Researcher: The target is an N-sulphoglucosamine sulphohydrolase C-terminal domain-containing protein from Protostomia, possibly just one domain of it: MGYSMVSRDYRYTEWIGFDTTNFRRNWTNVYARELYNLNSDPREDSNVANSPKYKDLVIALSSRLRELVEN

The starting binder is a nanobody, numbered sequentially along its chain: EVQLQASGGGFVQPGGSLRLSCAASGSSISNYMIGWFRQAPGKEREFVSAIASGNSDTSYYADSVKGRFTISRDNSKNTVYLQMNSLRAEDTATYYCAPLGTLAGGKRYDYWGQGTQVTVSS

Predicted structure:
């Protein structure tokens, strides 16, 4: 399952597993992350989610995404 | 709609301290994860720190500022703070506060508030 959030500068997407036994999202099973810097890359050609430069931002965005989806 | 105003910047010597404020109006600051970002001339805006929404004190820091900067929130003053200690020349930048975003397909909160200049110079 893929969940996305947006701001002025970024689009962040997290692809997570789903627990079919308990019918709930599994935020510990992340298959992929996408992060695009919309200022420097408005065409979204470069996924920077795994770049060391963005590591700490991705951690914060992942936490916010979980807050938004689960609340 | 929330509006954010950053303030508290100034000139300081290396090793000095400053406290930035991000005051909110139009909505409760507790509804948002608030982030601090900074931009030096000729560089991309970079992440500095963020604090979780609600009553949580959960906070996030860029590696370059961990141990030196502390983010906090005072919901009664509708304000987020960034305490900056042990300042270095590379911390010189305009500092902005902004909400970290909304779910795609929802209303976008696309603003940075007014930035505040921090200059660290000997």
């Amino acid at each position: 399952m893929g969940y996305s959030m947006v701001s002025r500068d970024y689009r962040y997407t997290e692809w997570i597993g789903f627990d079919t036994t308990n019918f709930r999202r599994n935020w510990t099973n992340v298959y992929a992350r996408e992060l695009y810097n919309l200022n420097s890359d408005p065409r979204e050609d470069s996924n920077v989610a795994n770049s060391p430069k963005y590591k700490d931002l991705v951690i914060a965005l992942s936490s916010r995404l979980r807050e938004l989806v689960e609340n | 709609e929330v509006q954010l105003q950053a303030s508290g910047g100034g000139f300081v010597q290396p090793g000095g301290s400053l406290r930035l404020s991000c005051a909110a109006s139009g909505s409760s600051i507790s509804n948002y994860m608030i982030g601090w970002f900074r931009q030096a001339p000729g560089k991309e805006r970079e992440f500095v720190s963020a604090i979780a929404s609600g009553n949580s004190d959960t906070s996030y820091y860029a590696d370059s500022v961990k141990g030196r900067f502390t983010i906090s929130r005072d919901n009664s003053k509708n304000t987020v703070y960034l305490q900056m200690n042990s300042l270095r020349a590379e911390d010189t930048a305009t500092y902005y506060c902004a909400p970290l975003g909304t779910l795609a397909g929802g209303k976008r909160y696309d603003y940075w508030g007014q930035g505040t200049q921090v200059t660290v110079s000997s």

Where do they meet?

Modeller: The nanobody's CDR3 pairs backbone to backbone with the target strand at S4 and V6. Its CDRs and framework also cover the target helix running from K53 to V69. All structures and binding effects here come from computation, not experiment.

Researcher: Each candidate is compared with the parent, the best design so far. What does the swap D110->Y in CDR3 do?

Modeller: D110 only grazes target R8. The candidate is predicted to bind far worse and has no reliable pose. Losing a negative charge near that arginine may matter, as may the ring's bulk.

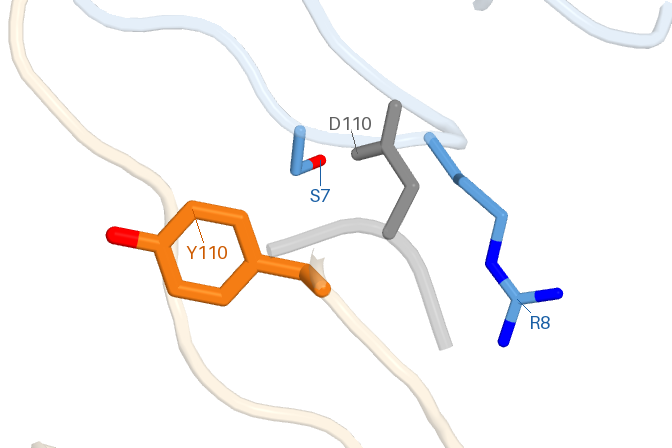
D110->Y near target S7 and R8, with the old side chain gray, the new one orange and target residues blue. These views use one predicted model apiece and draw its polar contacts as dashes; the text goes by what most predictions agree on, which may be fewer bonds.

Researcher: And K107->P, in the same loop?

Modeller: K107 makes no lasting contact with the target. Predicted binding is essentially unchanged, so the parent stays. Proline makes none either, which probably explains the tolerance.

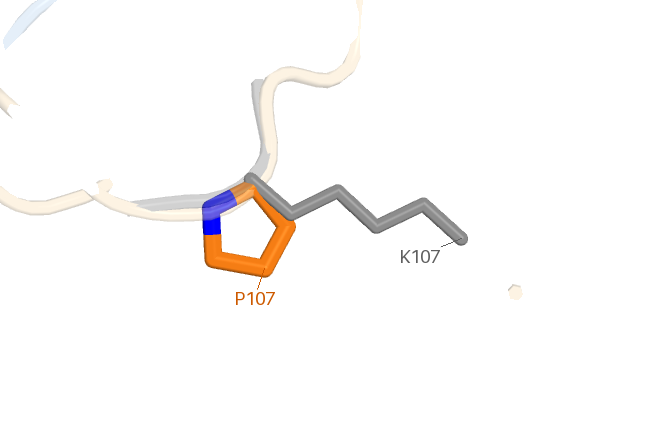
K107->P, with no target residue near enough to draw.

Researcher: What about S53->N in CDR2 with L100->T and L103->F in CDR3?

Modeller: All three face the target helix: S53 hydrogen-bonds to its E67, L100 rests on A60 and L61, and L103 on L68. This candidate is expected to be a much weaker binder. It cannot be placed with confidence. Disturbed hydrophobic packing is plausible, but no single swap can be blamed.

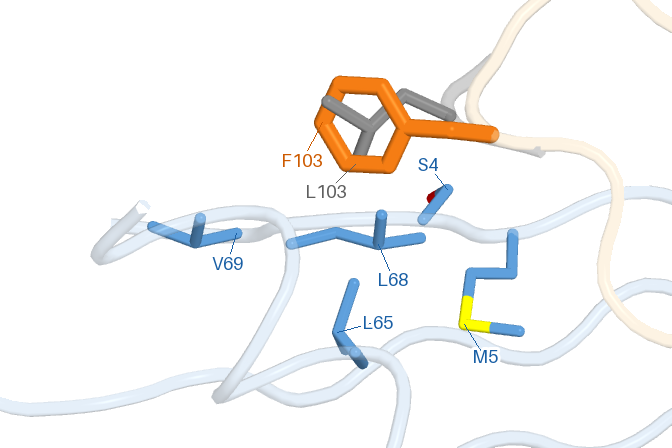
L103->F among target S4, M5, L65, L68 and V69.

Researcher: How do M33->E, A50->K and L100->Y fare together?

Modeller: M33 in CDR1 lies against target S63 and R64, A50 in CDR2 brushes target A60, and L100 covers target A60 and L61. The combination underperforms badly in silico, leaving no trustworthy pose. Two charges and a large ring may suit this partly nonpolar face poorly.

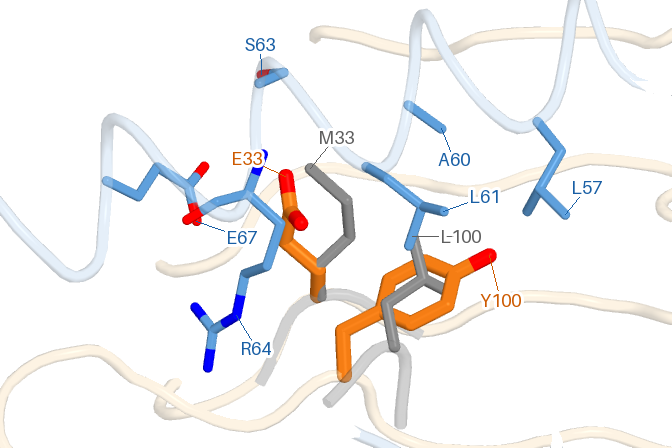
L100->Y and M33->E, laid onto the parent's pose, near target A60, L61, S63 and R64.

Researcher: What happens with T102->L?

Modeller: T102 in CDR3 forms a backbone hydrogen bond with the backbone of target V6. The swap is predicted to weaken binding, and the pose becomes uncertain. Leucine could make the same bond, so the contacts don't explain the loss.

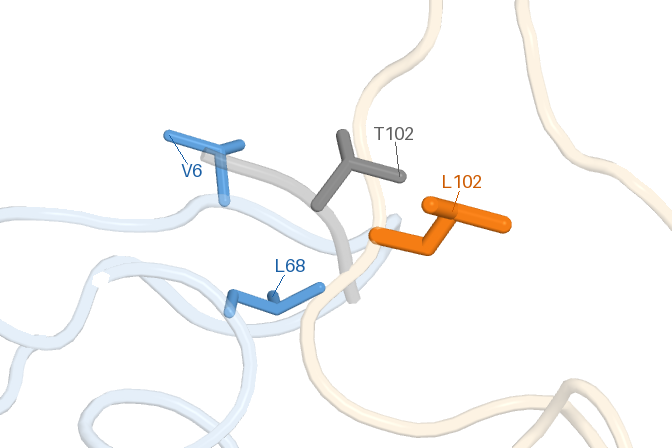
T102->L beside target V6 and L68.

Researcher: And L103->F alone?

Modeller: L103 leans on target L68. The candidate is predicted to bind worse, with no dependable placement, perhaps because the ring fits poorly there. The loss is smaller than when S53->N and L100->T accompany it, suggesting that one or both add harm.

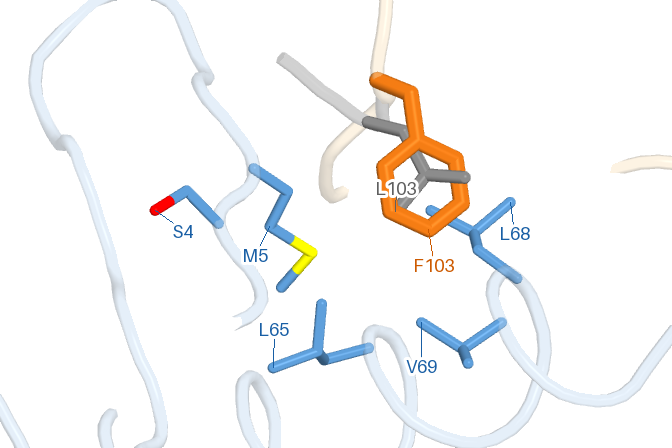
L103->F near target S4, M5, L65, L68 and V69.

Researcher: What does R108->Y do in CDR3?

Modeller: R108 lies on target V6 and hydrogen-bonds to the backbone of target S7. This candidate outperforms the parent in silico and replaces it. Y108 sits against both residues, and binder D110 gains a salt bridge with target R8. The ring may cover the strand well, and removing a positive charge may free D110 to pair with R8.

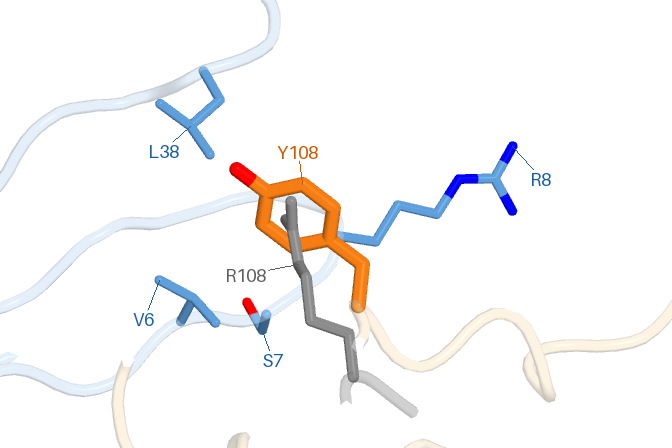
R108->Y beside target V6, S7, R8 and L38.

Researcher: What about L103->F, Y108->R and Y109->N together?

Modeller: In CDR3, L103 meets target L68, Y108 covers target V6 and S7, and Y109 skims target R8. The set is predicted to weaken binding greatly, and no clear pose emerges. It combines an unfavorable swap with the reversal of a favorable one, so the part played by Y109->N is unknown.

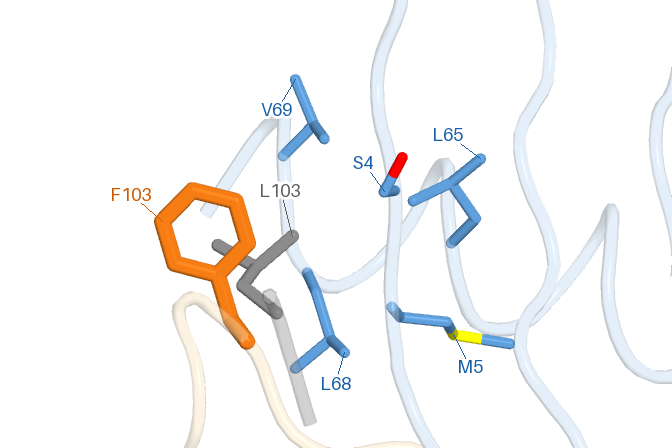
L103->F with target S4, M5, L65, L68 and V69.

Researcher: And G101->Y?

Modeller: G101 in CDR3 sits between the target's strand and helix, lightly touching its M5, V6, S7, R64 and L68. The candidate is expected to be a far weaker binder. Its placement is unresolved; there is probably no room for a ring.

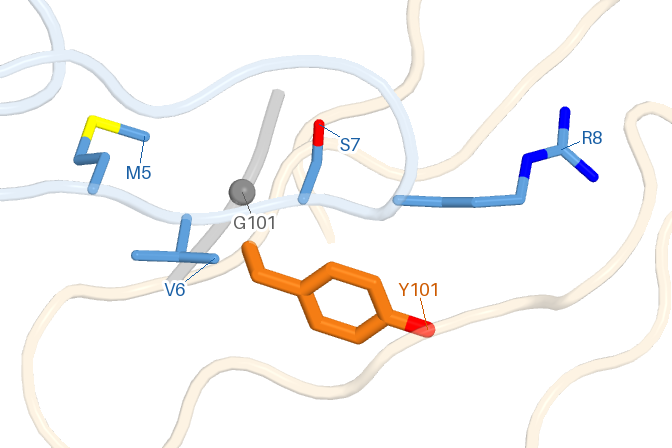
G101->Y against target M5, V6, S7 and R8.

Researcher: How about N31->K and Y32->E in CDR1, plus T102->R?

Modeller: N31 and Y32 just reach target R64, while T102 pairs with the backbone of target V6. The candidate is predicted to bind better and becomes the parent. K31 makes a backbone hydrogen bond to R64, E32 forms a salt bridge with it, and R102 keeps the V6 bond. Binder Y108 loses its packing and D110 its salt bridge. Engaging R64 may outweigh those losses, though no swap is isolated.

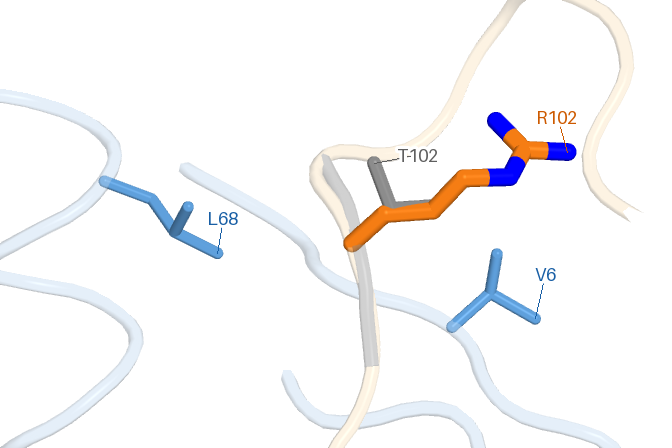
T102->R beside target V6 and L68.

Researcher: What follows from R102->Y?

Modeller: R102 holds target V6 through its backbone. The swap is predicted to strengthen binding and is carried forward. Y102 keeps that bond, while binder Y108 returns to target V6 and S7 and hydrogen-bonds to the backbone of target R8. The benefit may therefore be indirect, through how the loop sits.

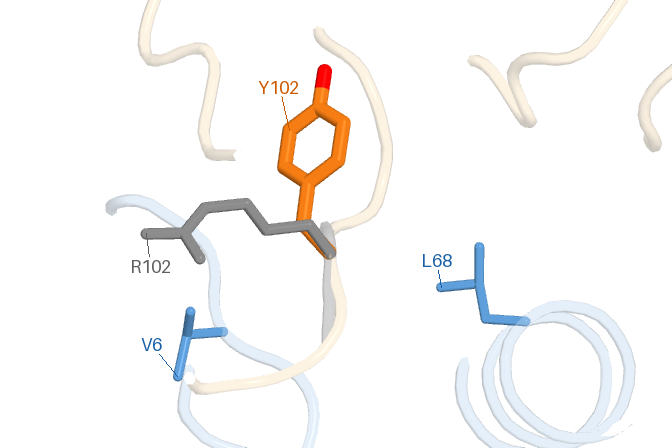
R102->Y beside target V6 and L68.

Researcher: And L100->W?

Modeller: L100 nestles against target A60 and L61. With tryptophan, the candidate heavily underperforms in silico and lacks a credible pose. The side chain is still hydrophobic, so size is the likely problem.

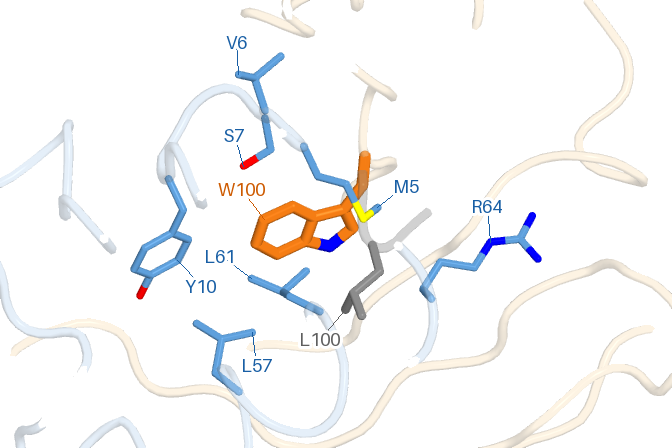
L100->W among target M5, Y10, L57, L61 and R64.

Researcher: What about L100->I, Y102->F and L103->I?

Modeller: The leucines contact target A60, L61 and L68, and Y102 pairs with target V6. This candidate is predicted to bind much worse, with no settled pose. Isoleucine branches next to the backbone and phenylalanine lacks the hydroxyl; either difference could matter, but their effects can't be separated.

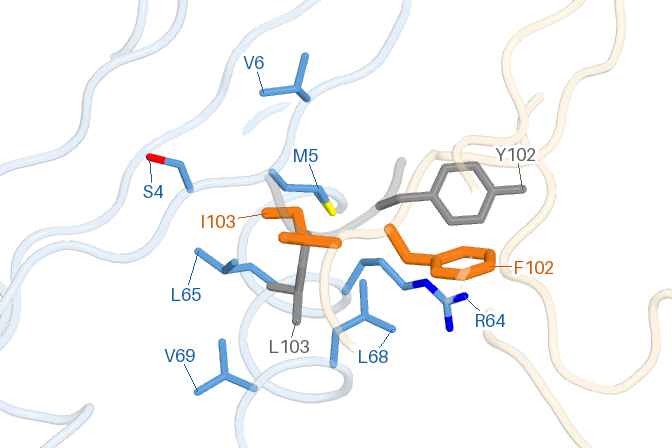
L103->I and Y102->F near target S4, M5, V6, R64 and L68.

Researcher: What does G101->A do?

Modeller: G101 makes only glancing contact with the target's strand and helix. The candidate is expected to be a weaker binder. A101 presses against target M5, so a new contact need not help. Even a methyl group may crowd this spot, or the loop may need glycine's backbone freedom.

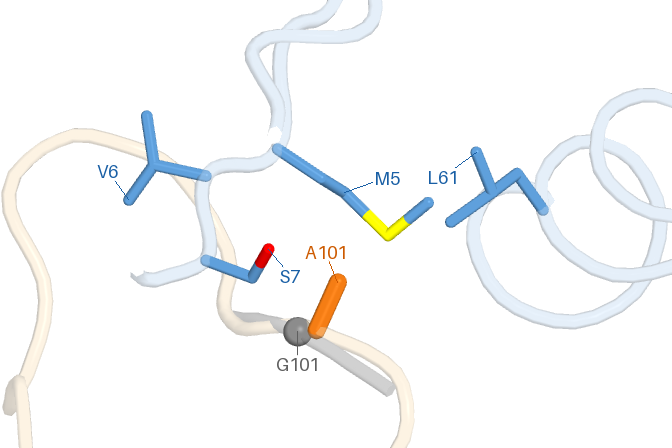
G101->A near target M5, V6, S7 and L61.

Researcher: And L103->M?

Modeller: L103 rests on target L68. Methionine underperforms in silico, although it reaches both L68 and V69 on the target. As with phenylalanine, its shape may fit less well than leucine's, and its flexible chain may cost more to hold still.

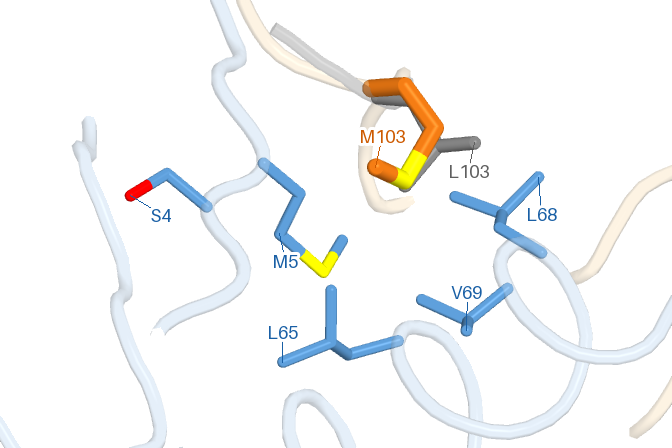
L103->M among target S4, M5, L65, L68 and V69.

Researcher: How does Y108->D fare?

Modeller: Y108 covers target V6 and S7 and bonds to the backbone of target R8. The swap is predicted to weaken binding. D108 has no persistent contact, and binder E44 loses a hydrogen bond to target N37. Aspartate is probably too short and polar to cover V6 as tyrosine and arginine can.

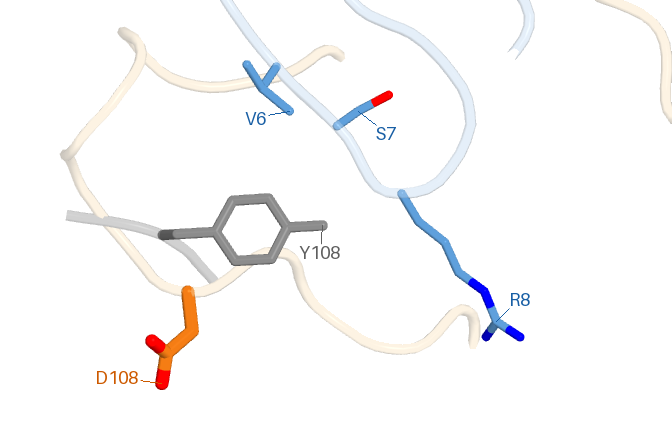
Y108->D beside target V6, S7 and R8.

Researcher: Which design comes out best overall?

Modeller: The one carrying N31->K, Y32->E, T102->Y and R108->Y. It is predicted to bind far better than the start, with moderate confidence in its interface: EVQLQASGGGFVQPGGSLRLSCAASGSSISKEMIGWFRQAPGKEREFVSAIASGNSDTSYYADSVKGRFTISRDNSKNTVYLQMNSLRAEDTATYYCAPLGYLAGGKYYDYWGQGTQVTVSS

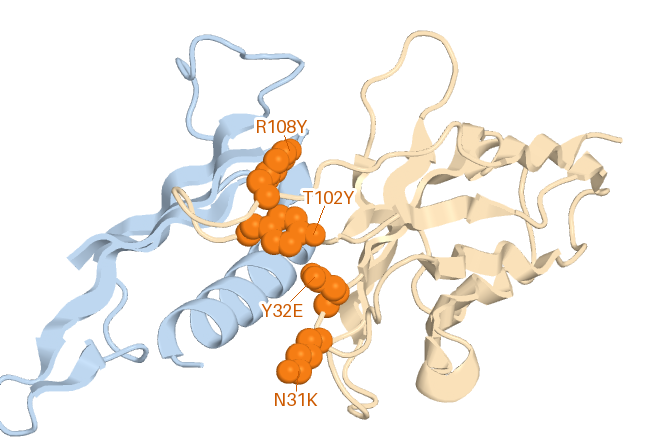
The final complex, with the target pale blue, the binder pale orange and side chains that differ from the start as orange spheres.

Researcher: So what does this target want from a binder?

Modeller: The predictions favor a CDR3 that fits closely between the target's strand and helix: leucine at 100 against target A60 and L61, glycine at 101, and leucine at 103 against target L68. The backbones of binder 102 and 104 pair with target V6 and S4. Tyrosine does best among the residues tried at 102 and 108, and aspartate at 110 complements target R8. Binder K31 and E32 engage target R64, though their support comes from a combined swap.

In the framework, F47 and Y60 cover the target helix, while E44, R45, D63 and K66 form salt bridges, but no candidate tests them. The predictions argue against rings at binder 100, 101, 103 or 110, leucine at 102 and aspartate at 108, and even against changes as mild as alanine at 101 or methionine at 103.